# Side-chain replacements in an antibody Fv against a DUF5615 protein

A serine near the end of a helix, flanked by a glutamate and a phenylalanine, lay at the centre of the site on the target, a bacterial DUF5615 domain-containing protein. All structures and the effects of all replacements were inferred by computation, not measured.

Target sequence: MNYQKLDAGLAIALNEIENPEEPSLVVFVHTNSPLDADKITFLESFGITGVTEGKDIFTATLSVNAISELSQQPWVQYLKLSQKLRLINR

Starting Fv: VH: QVQLVQSGAEVKKPGASVKVSCKAFGYTFTNYHMHWVRQAPGQGLEWVGWILPSNGATRYAQKFQGRVTMTRDTSISTAYMELSRLRSDDTAVYYCARHHAGKAYFHFDYWGQGTMVTVSS VL: DIQMTQSPSSVSASVGDRVTIACQASQSVSNALNWYQQRPGKAPQLLIYKASTLQSGVPSRFSGSGSGTDFTLTINSLQPEDFATYYCQQVISSPRTFGGGTKLEIK

The two are predicted to dock like this:
């Protein structure tokens, strides 16, 4: 986890998550270069769909583990909490 | 324990369609992509595509675009792959395989047992 | 499509041997490279992902290395259960292509 790329709200919310593999946080993702096909493929592996090439900001529902992996990518600039999802009926 | 259980073997004539099912046990179905991979007799592995059960999004290998449809029913934790306009070279074992939607790059940690689809005149 | 070339196509070895299997991509796949083991009549099983990360439950005698275009799978001390076919797979782009496989046989 590269905490330098996380806003304070996101860093705090990460401590409340019981299952780090469960997508549970809605996050704004800001990139420092336009998305290409390989970055889109990377995003799809996290369940992020519908993002087109050339975008540099998008919203996604992410797990703690996905946030950690994204924060380590050189093309990811910043991650900001939008909202926290509650788990329903698991 | 995680388990993927596929439907039984199918024998089809050229031009028909086949629909293979894959029922998931032991995990949260909507947290994982479901991929389909096929293997012709005596041959290697070929990726067909994926579905993300949470939203129904799909991606198909270009070779199958227009002939394959992947769907799911989240109420019974089941993924489906339908292949239309079957040809003899579609004869293969079809596997479902899962990938956790929170992990970088696709890698398939659990696989179904496979479904043999035979296309013969 | 990214072509994945495995070598050798088959290898004969004895229990206790060290075996190295190579995989080459037609263009860079970074570290987005997986290795699978397939025993006869069985579904493939994940061994290694992200080029070098061992899947949970996989014995430490398996290791993967490489990045970009050239990758290797190494088995340091063959056991009877290791005689199988091994596949590499690139997952950098669609379609996720597999290598042609390497059959490891008992000598």
């Amino acid at each position: 986890m590269n905490y330098q790329k996380l806003d304070a709200g996101l860093a705090i919310a990460l401590n409340e998550i019981e299952n780090p593999e469960e997508p549970s946080l809605v996050v704004f993702v800001h990139t420092n270069s336009p998305l290409d096909a390989d970055k889109i493929t990377f995003l799809e592996s996290f369940g992020i769909t519908g993002v087109t090439e050339g975008k540099d900001i998008f919203t996604a529902t992410l797990s703690v583990n996905a946030i950690s992996e994204l924060s380590q990518q050189p093309w990811v600039q910043y991650l900001k909490l939008s909202q926290k999802l509650r788990l329903i009926n698991r | 324990q995680v388990q993927l259980v596929q439907s039984g073997a199918e024998v089809k004539k050229p031009g028909a369609s086949v629909k293979v099912s894959c029922k998931a046990f032991g995990y949260t179905f909507t947290n994982y992509h479901m991929h389909w991979v096929r293997q012709a007799p005596g041959q290697g592995l070929e990726w067909v595509g994926w579905i993300l059960p949470s939203n129904g999004a799909t991606r198909y290998a270009q070779k199958f675009q227009g002939r394959v449809t992947m769907t799911r029913d989240t109420s019974i934790s089941t993924a489906y792959m339908e292949l239309s306009r079957l040809r003899s070279d579609d004869t293969a074992v079809y596997y479902c395989a899962r990938h956790h939607a929170g992990k970088a790059y696709f890698h398939f940690d659990y696989w179904g047992q496979g479904t043999m689809v035979t296309v013969s005149s | 499509d990214i072509q994945m070339t495995q070598s050798p196509s088959s290898v004969s070895a004895s229990v206790g041997d060290r075996v190295t299997i190579a995989c080459q991509a037609s263009q860079s796949v970074s570290n987005a490279l997986n290795w699978y083991q397939q025993r006869p009549g069985k579904a493939p099983q994940l061994l290694i992902y992200k080029a070098s990360t061992l899947q949970s439950g996989v014995p430490s005698r398996f290791s993967g290395s490489g990045s970009g275009t050239d990758f290797t799978l190494t088995i340091n001390s063959l056991q009877p259960e290791d005689f199988a076919t091994y596949y590499c797979q690139q997952v950098i782009s669609s379609p996720r292509t597999f290598g042609g496989g390497t059959k490891l046989e008992i000598k």

Binder residues are marked heavy or light, and numbering is sequential along each chain. At the start, heavy H33, H99, K103, Y105 and F106 surrounded that serine, target S45. CDR-H2 covered target E44, G47 and T49, while the light chain reached target D38 and E69. Each variant was compared with the template, the best design up to that round.

## Round 1: heavy Y32N

Heavy Y32 in CDR-H1, which only grazed target E21, was replaced by asparagine. With Y32N, the predicted association deteriorated sharply. No reliable pose emerged, and so faint a contact did not explain the loss, although the ring may have supported the neighbouring binder loops.

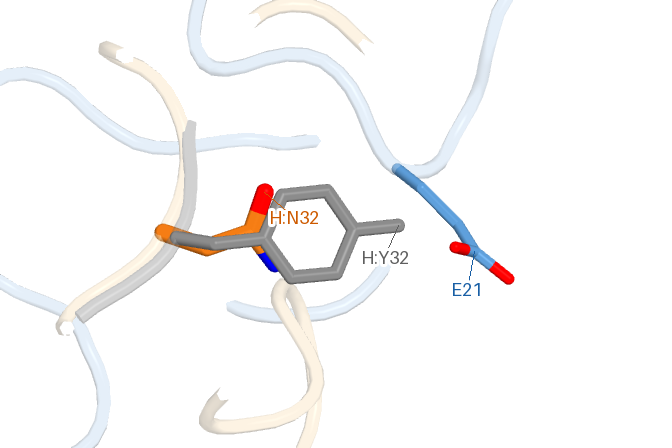
Heavy Y32N overlaid on the template pose, with the old side chain in gray, the new one in orange and target E21 in blue. Each close-up shows one of several predicted models, with close polar atoms joined by dashes; some don't hold up in repeat predictions, and the text doesn't count them.

## Round 2: light S93N

Light S93 in CDR-L3, in marginal contact with target T41, became asparagine. In this case affinity was expected to increase, and the variant became the template. Light N93 packed against target A37, suggesting that the longer side chain reached more of the helix. Heavy F106 gained packing with target T41, and heavy A101 formed a backbone hydrogen bond with target G47, while heavy N31 and H99 lost their packing with target P23 and S45, respectively.

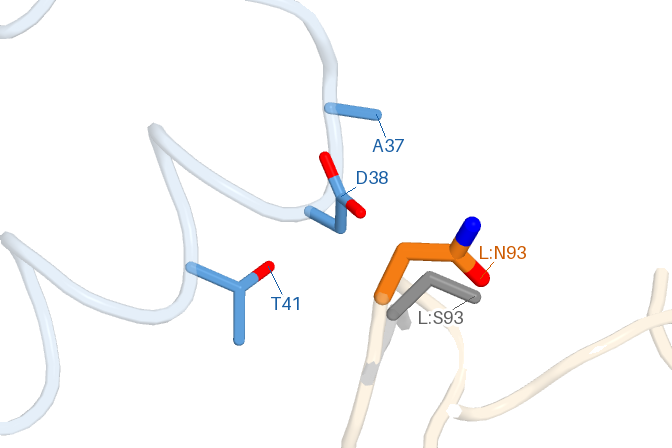
Light S93N with target A37, D38 and T41.

## Round 3: heavy K103R

Arginine replaced heavy K103 in CDR-H3, which formed a salt bridge with target E21. Assessed against the target, the variant showed about the same predicted affinity and was not carried forward. Arginine kept the salt bridge, so either long cation seemed adequate here. Packing appeared at heavy N31, H99 and H100, while heavy A101 lost its hydrogen bond.

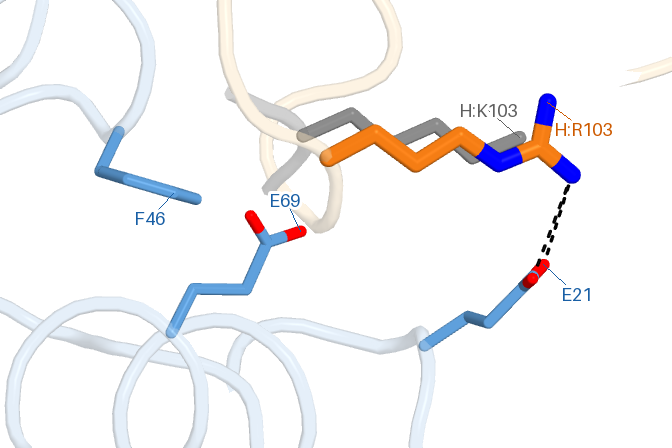
Heavy K103R with target E21, F46 and E69.

## Round 4: heavy N55Y and light I92P

Tyrosine replaced heavy N55, a hydrogen-bond partner of target T49, and proline replaced light I92, which rested on target D38 and bonded through its backbone to target T41. Taken together, the replacements strongly disfavored predicted binding, leaving no dependable pose. Tyrosine may have been too large, or proline may have distorted CDR-L3, but the effects could not be separated.

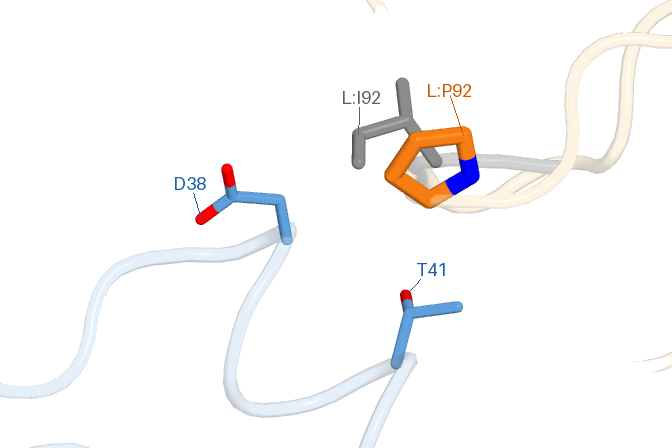
Light I92P overlaid on the template pose, with target D38 and T41.

## Round 5: heavy A57S

Heavy A57 in CDR-H2, packed against target T49, became serine. The computed verdict was that binding worsened. Serine only brushed the threonine, and the contacts gained in round 2 disappeared. A small nonpolar side chain probably suited this spot better than a hydroxyl, which is costly to withdraw from water without a bonding partner.

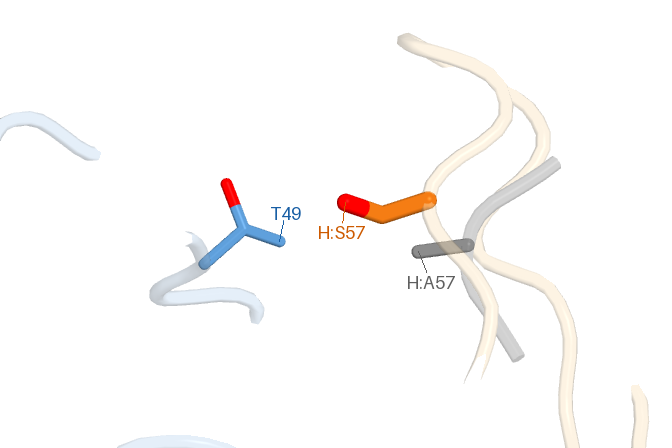
Heavy A57S with target T49.

## Round 6: heavy K103W and Y105A

Tryptophan replaced heavy K103, the partner of target E21, and alanine replaced heavy Y105, which lay against target F42 and made a backbone hydrogen bond to target S45. With both replacements, the modelled association deteriorated greatly, and the Fv could not be placed reliably. Losing the charge, losing the tyrosine ring or adding tryptophan's bulk could each have contributed.

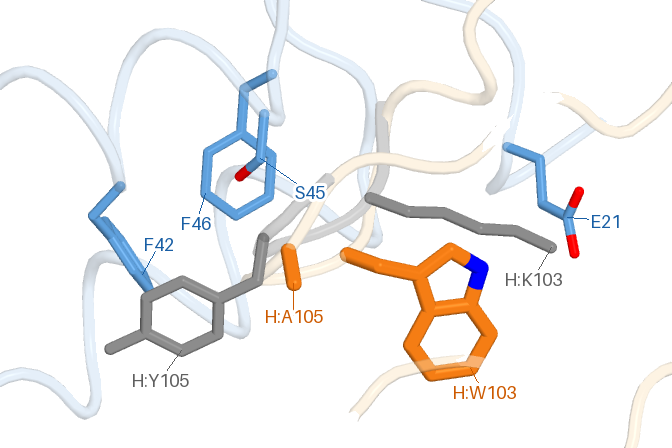
Heavy K103W and Y105A with target E21, F42, S45 and F46.

## Round 7: heavy W50M and H100F

Heavy W50, packed against target E44, became methionine, and heavy H100, hydrogen-bonded to the backbone of target E21, became phenylalanine. In that event, affinity was expected to fall steeply. The new contacts were uncertain. Methionine lacks tryptophan's broad face and phenylalanine lacks histidine's bonding nitrogens, so either could have been responsible.

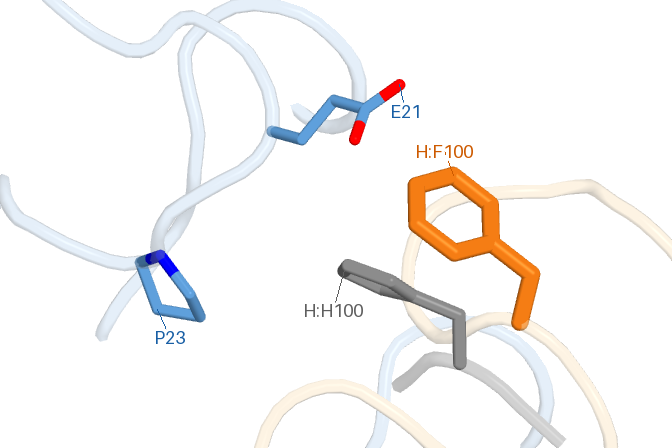
Heavy H100F with target E21 and P23.

## Round 8: heavy Y105V

Heavy Y105, in contact with target F42 and S45, was changed to valine. Set against the target, this variant showed a large loss of predicted affinity and no trustworthy pose. The hydrogen bond to target S45 had come from the backbone, but the short, branched valine probably could not reproduce the ring's packing against target F42.

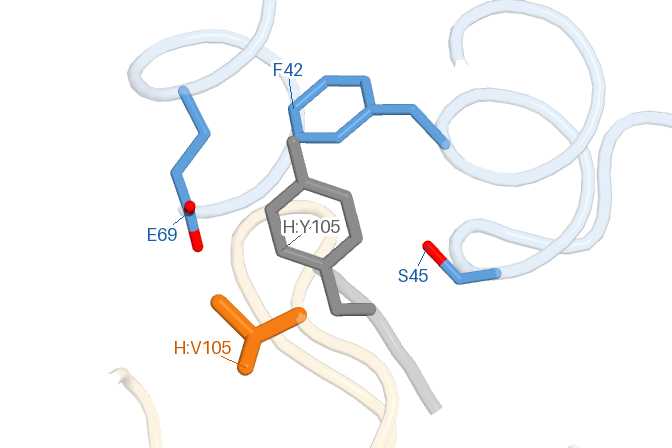
Heavy Y105V overlaid on the template pose, with target F42, S45 and E69.

## Round 9: heavy K103T

Threonine replaced heavy K103, which was salt-bridged to target E21. On its own, K103T was predicted to disfavor binding strongly, and no clear pose remained. Given that arginine had been tolerated, this template seemed to need a long, positive side chain here, a reading also consistent with round 6.

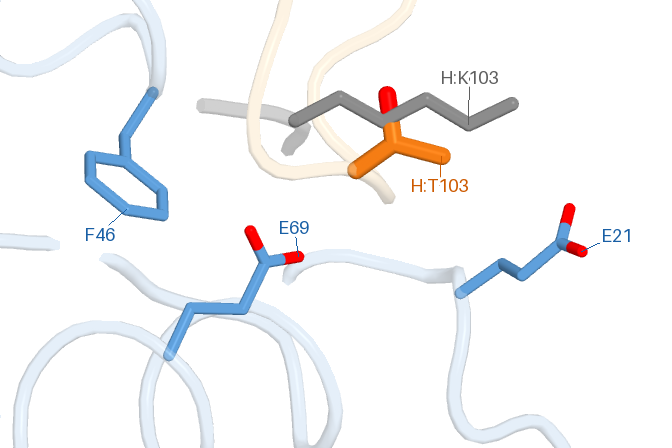
Heavy K103T with target E21, F46 and E69.

## Round 10: heavy N55L and F106T

Leucine replaced heavy N55, bonded to target T49, and threonine replaced heavy F106, which spanned target T41, E44 and S45. The verdict was much worse predicted binding, with no settled pose. As in round 4, heavy N55 lost its amide alongside a second change, so its role stayed unresolved. Removing the ring that lay across the helix was an equally plausible cause.

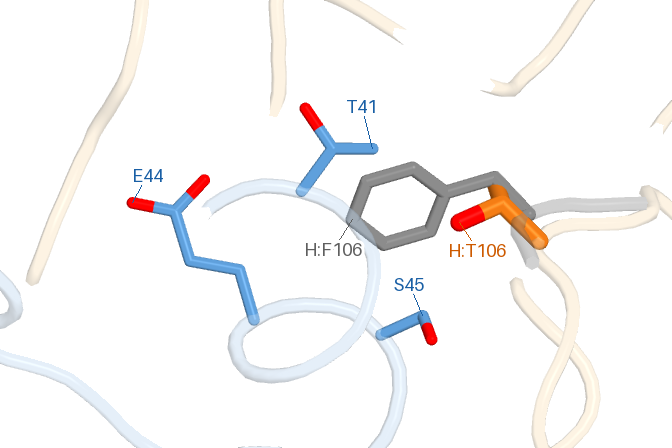
Heavy F106T overlaid on the template pose, with target T41, E44 and S45.

## Round 11: light S94T and R96S

Light S94, which skimmed target T41, became threonine, and light R96, hydrogen-bonded to the same residue, became serine. With this pair, the computed association weakened severely, and contacts could not be assigned. The added methyl group may have crowded CDR-L3, or the small serine may have left a gap.

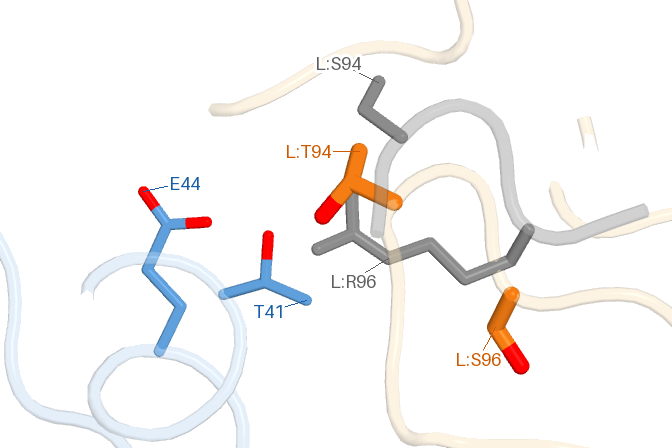
Light S94T and R96S with target T41 and E44.

## Round 12: heavy L52V

Heavy L52, resting on target G47, was shortened to valine. Following this replacement, affinity was expected to decrease greatly, and the pose was indeterminate. Glycine offers only backbone to pack against, and leucine's extra length was probably needed to reach it.

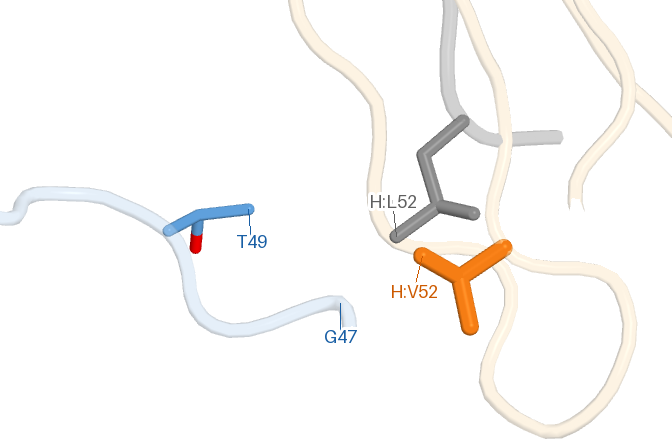
Heavy L52V with target G47 and T49.

## Round 13: heavy A104I

Isoleucine replaced heavy A104, which sat against target F42 and F46. Evaluated against the target, the variant suffered a large loss of computed affinity and gave no credible pose. Although the two phenylalanines offered a hydrophobic surface, the space beside them was probably too tight for a bulky, branched side chain.

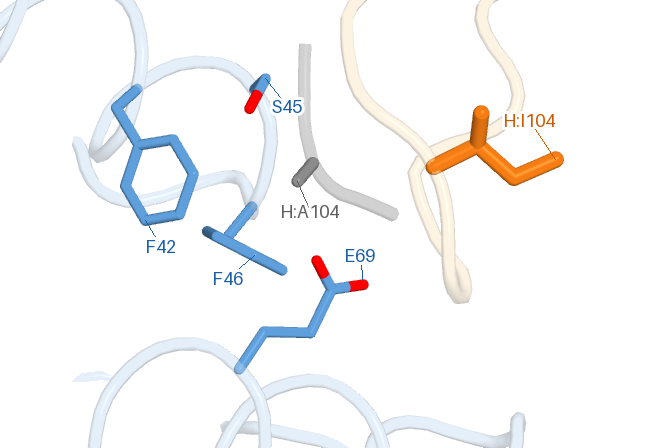
Heavy A104I overlaid on the template pose, with target F42, S45, F46 and E69.

## Round 14: heavy N31D and light I92F

Heavy N31, loosely touching target E22 and P23, became aspartate, and light I92, in contact with target D38 and T41, became phenylalanine. Taken as a pair, these strongly disfavored modelled binding and left the pose uncertain. Repulsion between aspartate and target E22 was one possible cause, and crowding by the new ring was another.

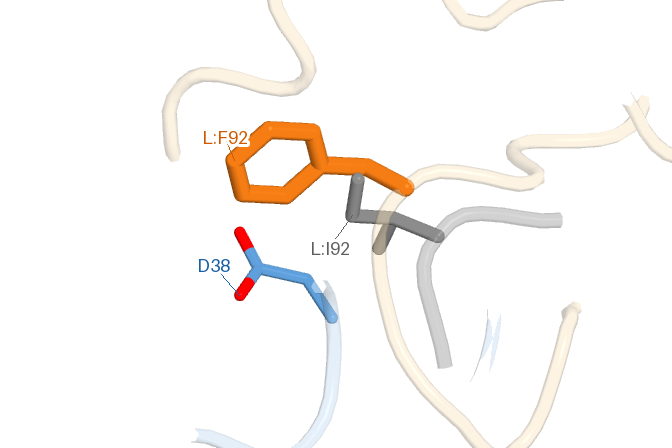
Light I92F overlaid on the template pose, with target D38.

## Round 15: heavy A104P and light R96T

Proline replaced heavy A104 beside target F42 and F46, and threonine replaced light R96, the hydrogen-bond partner of target T41. The computed verdict was improved binding, and both replacements joined light S93N in the template.

Heavy P104 kept both phenylalanine contacts and also reached target E69. Light T96 made no lasting target contact, but the backbone of light S94 now bonded to target T41. Heavy N31 regained its packing with target P23, and heavy A101 lost its hydrogen bond. Proline's compact ring may have fitted where isoleucine could not, while stiffening CDR-H3, although neither replacement was tested alone. Light R96 was evidently dispensable in this setting.

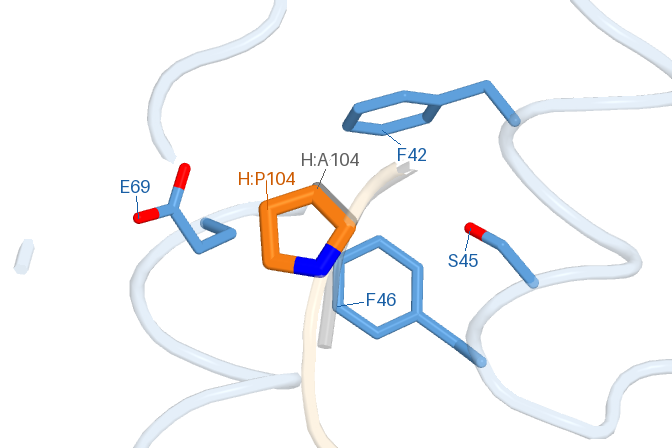
Heavy A104P with target F42, S45, F46 and E69.

## Round 16: heavy K103R and P104A

Heavy K103, now only grazing target E21, S45 and F46, became arginine, and heavy P104, against target F42, F46 and E69, reverted to alanine. With these replacements, the predicted association deteriorated sharply. Arginine brushed target F46, N65 and E69, alanine kept target F42 and E69 but lost F46, and light K50 gained a salt bridge to target E69. Since K103R had been neutral in round 3, removal of the proline was the likelier cause, though arginine could have behaved differently in this template.

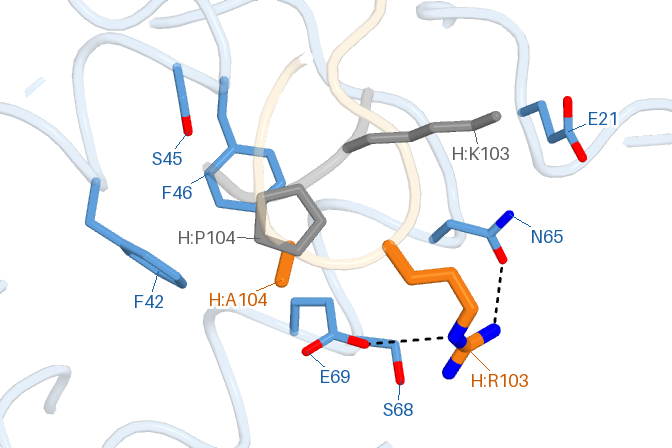
Heavy K103R and P104A with target E21, F42, F46, N65 and E69.

## Round 17: heavy H33Y

Tyrosine replaced heavy H33, which hydrogen-bonded to the backbone of target E44 and lay against target S45. In this case affinity was expected to decrease. Tyrosine kept those contacts and added a bond to the backbone of target G47, along with packing against target E44 and G47. Heavy A101 regained its hydrogen bond, but heavy N31 and F106 lost their packing with target P23 and T41, respectively. The larger ring may have gained local contacts at the expense of the overall fit.

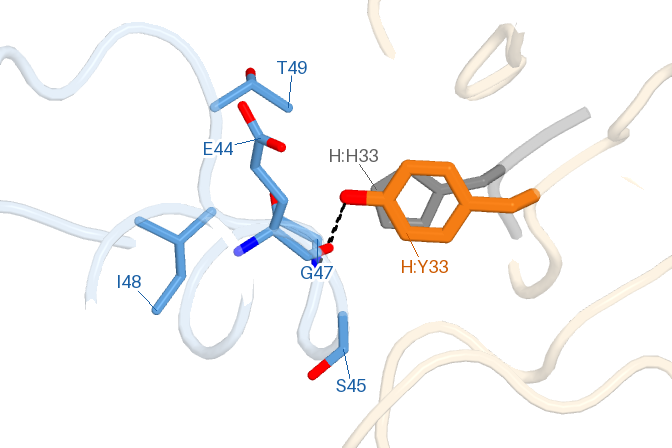
Heavy H33Y with target E44, S45, G47, I48 and T49.

## Round 18: heavy Y105V

Heavy Y105, still against target F42 and bonded to target S45, was changed to valine, this time next to heavy P104. Assessed against the target, the variant showed a large loss of predicted affinity and no reliable pose. The agreement with round 8 suggested that the ring mattered in both templates.

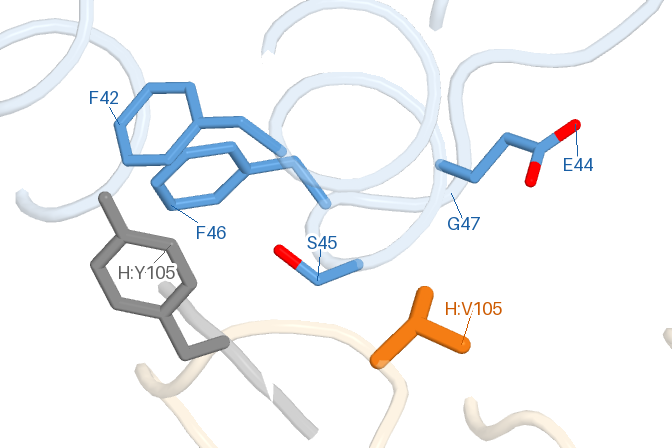
Heavy Y105V overlaid on the template pose, with target F42, E44, S45, F46 and G47.

## The resulting design

The best design was that of round 15, carrying heavy A104P, light S93N and light R96T. Its predicted binding ranked far above that of the start, and its interface was modelled with moderate confidence.

Final Fv: VH: QVQLVQSGAEVKKPGASVKVSCKAFGYTFTNYHMHWVRQAPGQGLEWVGWILPSNGATRYAQKFQGRVTMTRDTSISTAYMELSRLRSDDTAVYYCARHHAGKPYFHFDYWGQGTMVTVSS VL: DIQMTQSPSSVSASVGDRVTIACQASQSVSNALNWYQQRPGKAPQLLIYKASTLQSGVPSRFSGSGSGTDFTLTINSLQPEDFATYYCQQVINSPTTFGGGTKLEIK

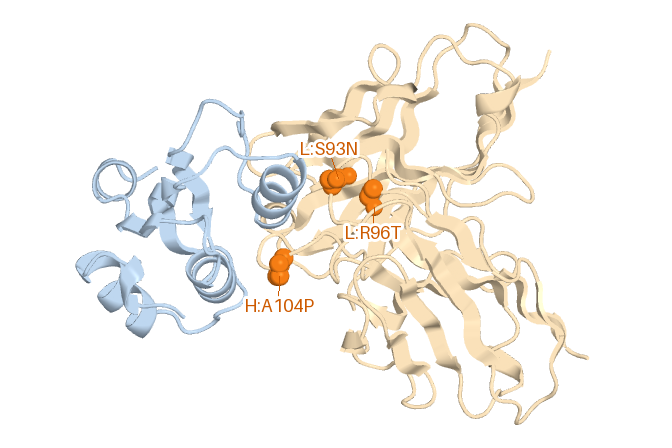
The final complex, with the target in pale blue, the binder in pale orange and the side chains that differ from the start as orange spheres.

## What the target wanted from a binder

The predictions favored a close-fitting CDR-H3 over target T41 to F46. This meant a compact residue at heavy 104, with proline in the best design, and the aromatic heavy Y105 against target F42. Heavy F106 lay across the same helix, though it was never replaced alone. At heavy 103, a long cation was preferred, with lysine the safer choice.

Around this core, they favored histidine over tyrosine at heavy 33, leucine at heavy 52 to reach target G47, and nonpolar alanine at heavy 57 beside target T49. Asparagine suited light 93, where it met target A37 and, in the final design, hydrogen-bonded to target D38. Heavy W50 and R59 held target E44, heavy N55 bonded to target T49, and light I92 rested on target D38, but their individual contributions were not isolated.

The predictions argued against shrinking heavy Y32, L52 or Y105, placing a short neutral residue at heavy 103, or adding branched bulk at heavy 104. Contacts alone were an imperfect guide: heavy Y32 hardly met the target yet was costly to replace, whereas heavy H33Y added local contacts and still lowered predicted affinity.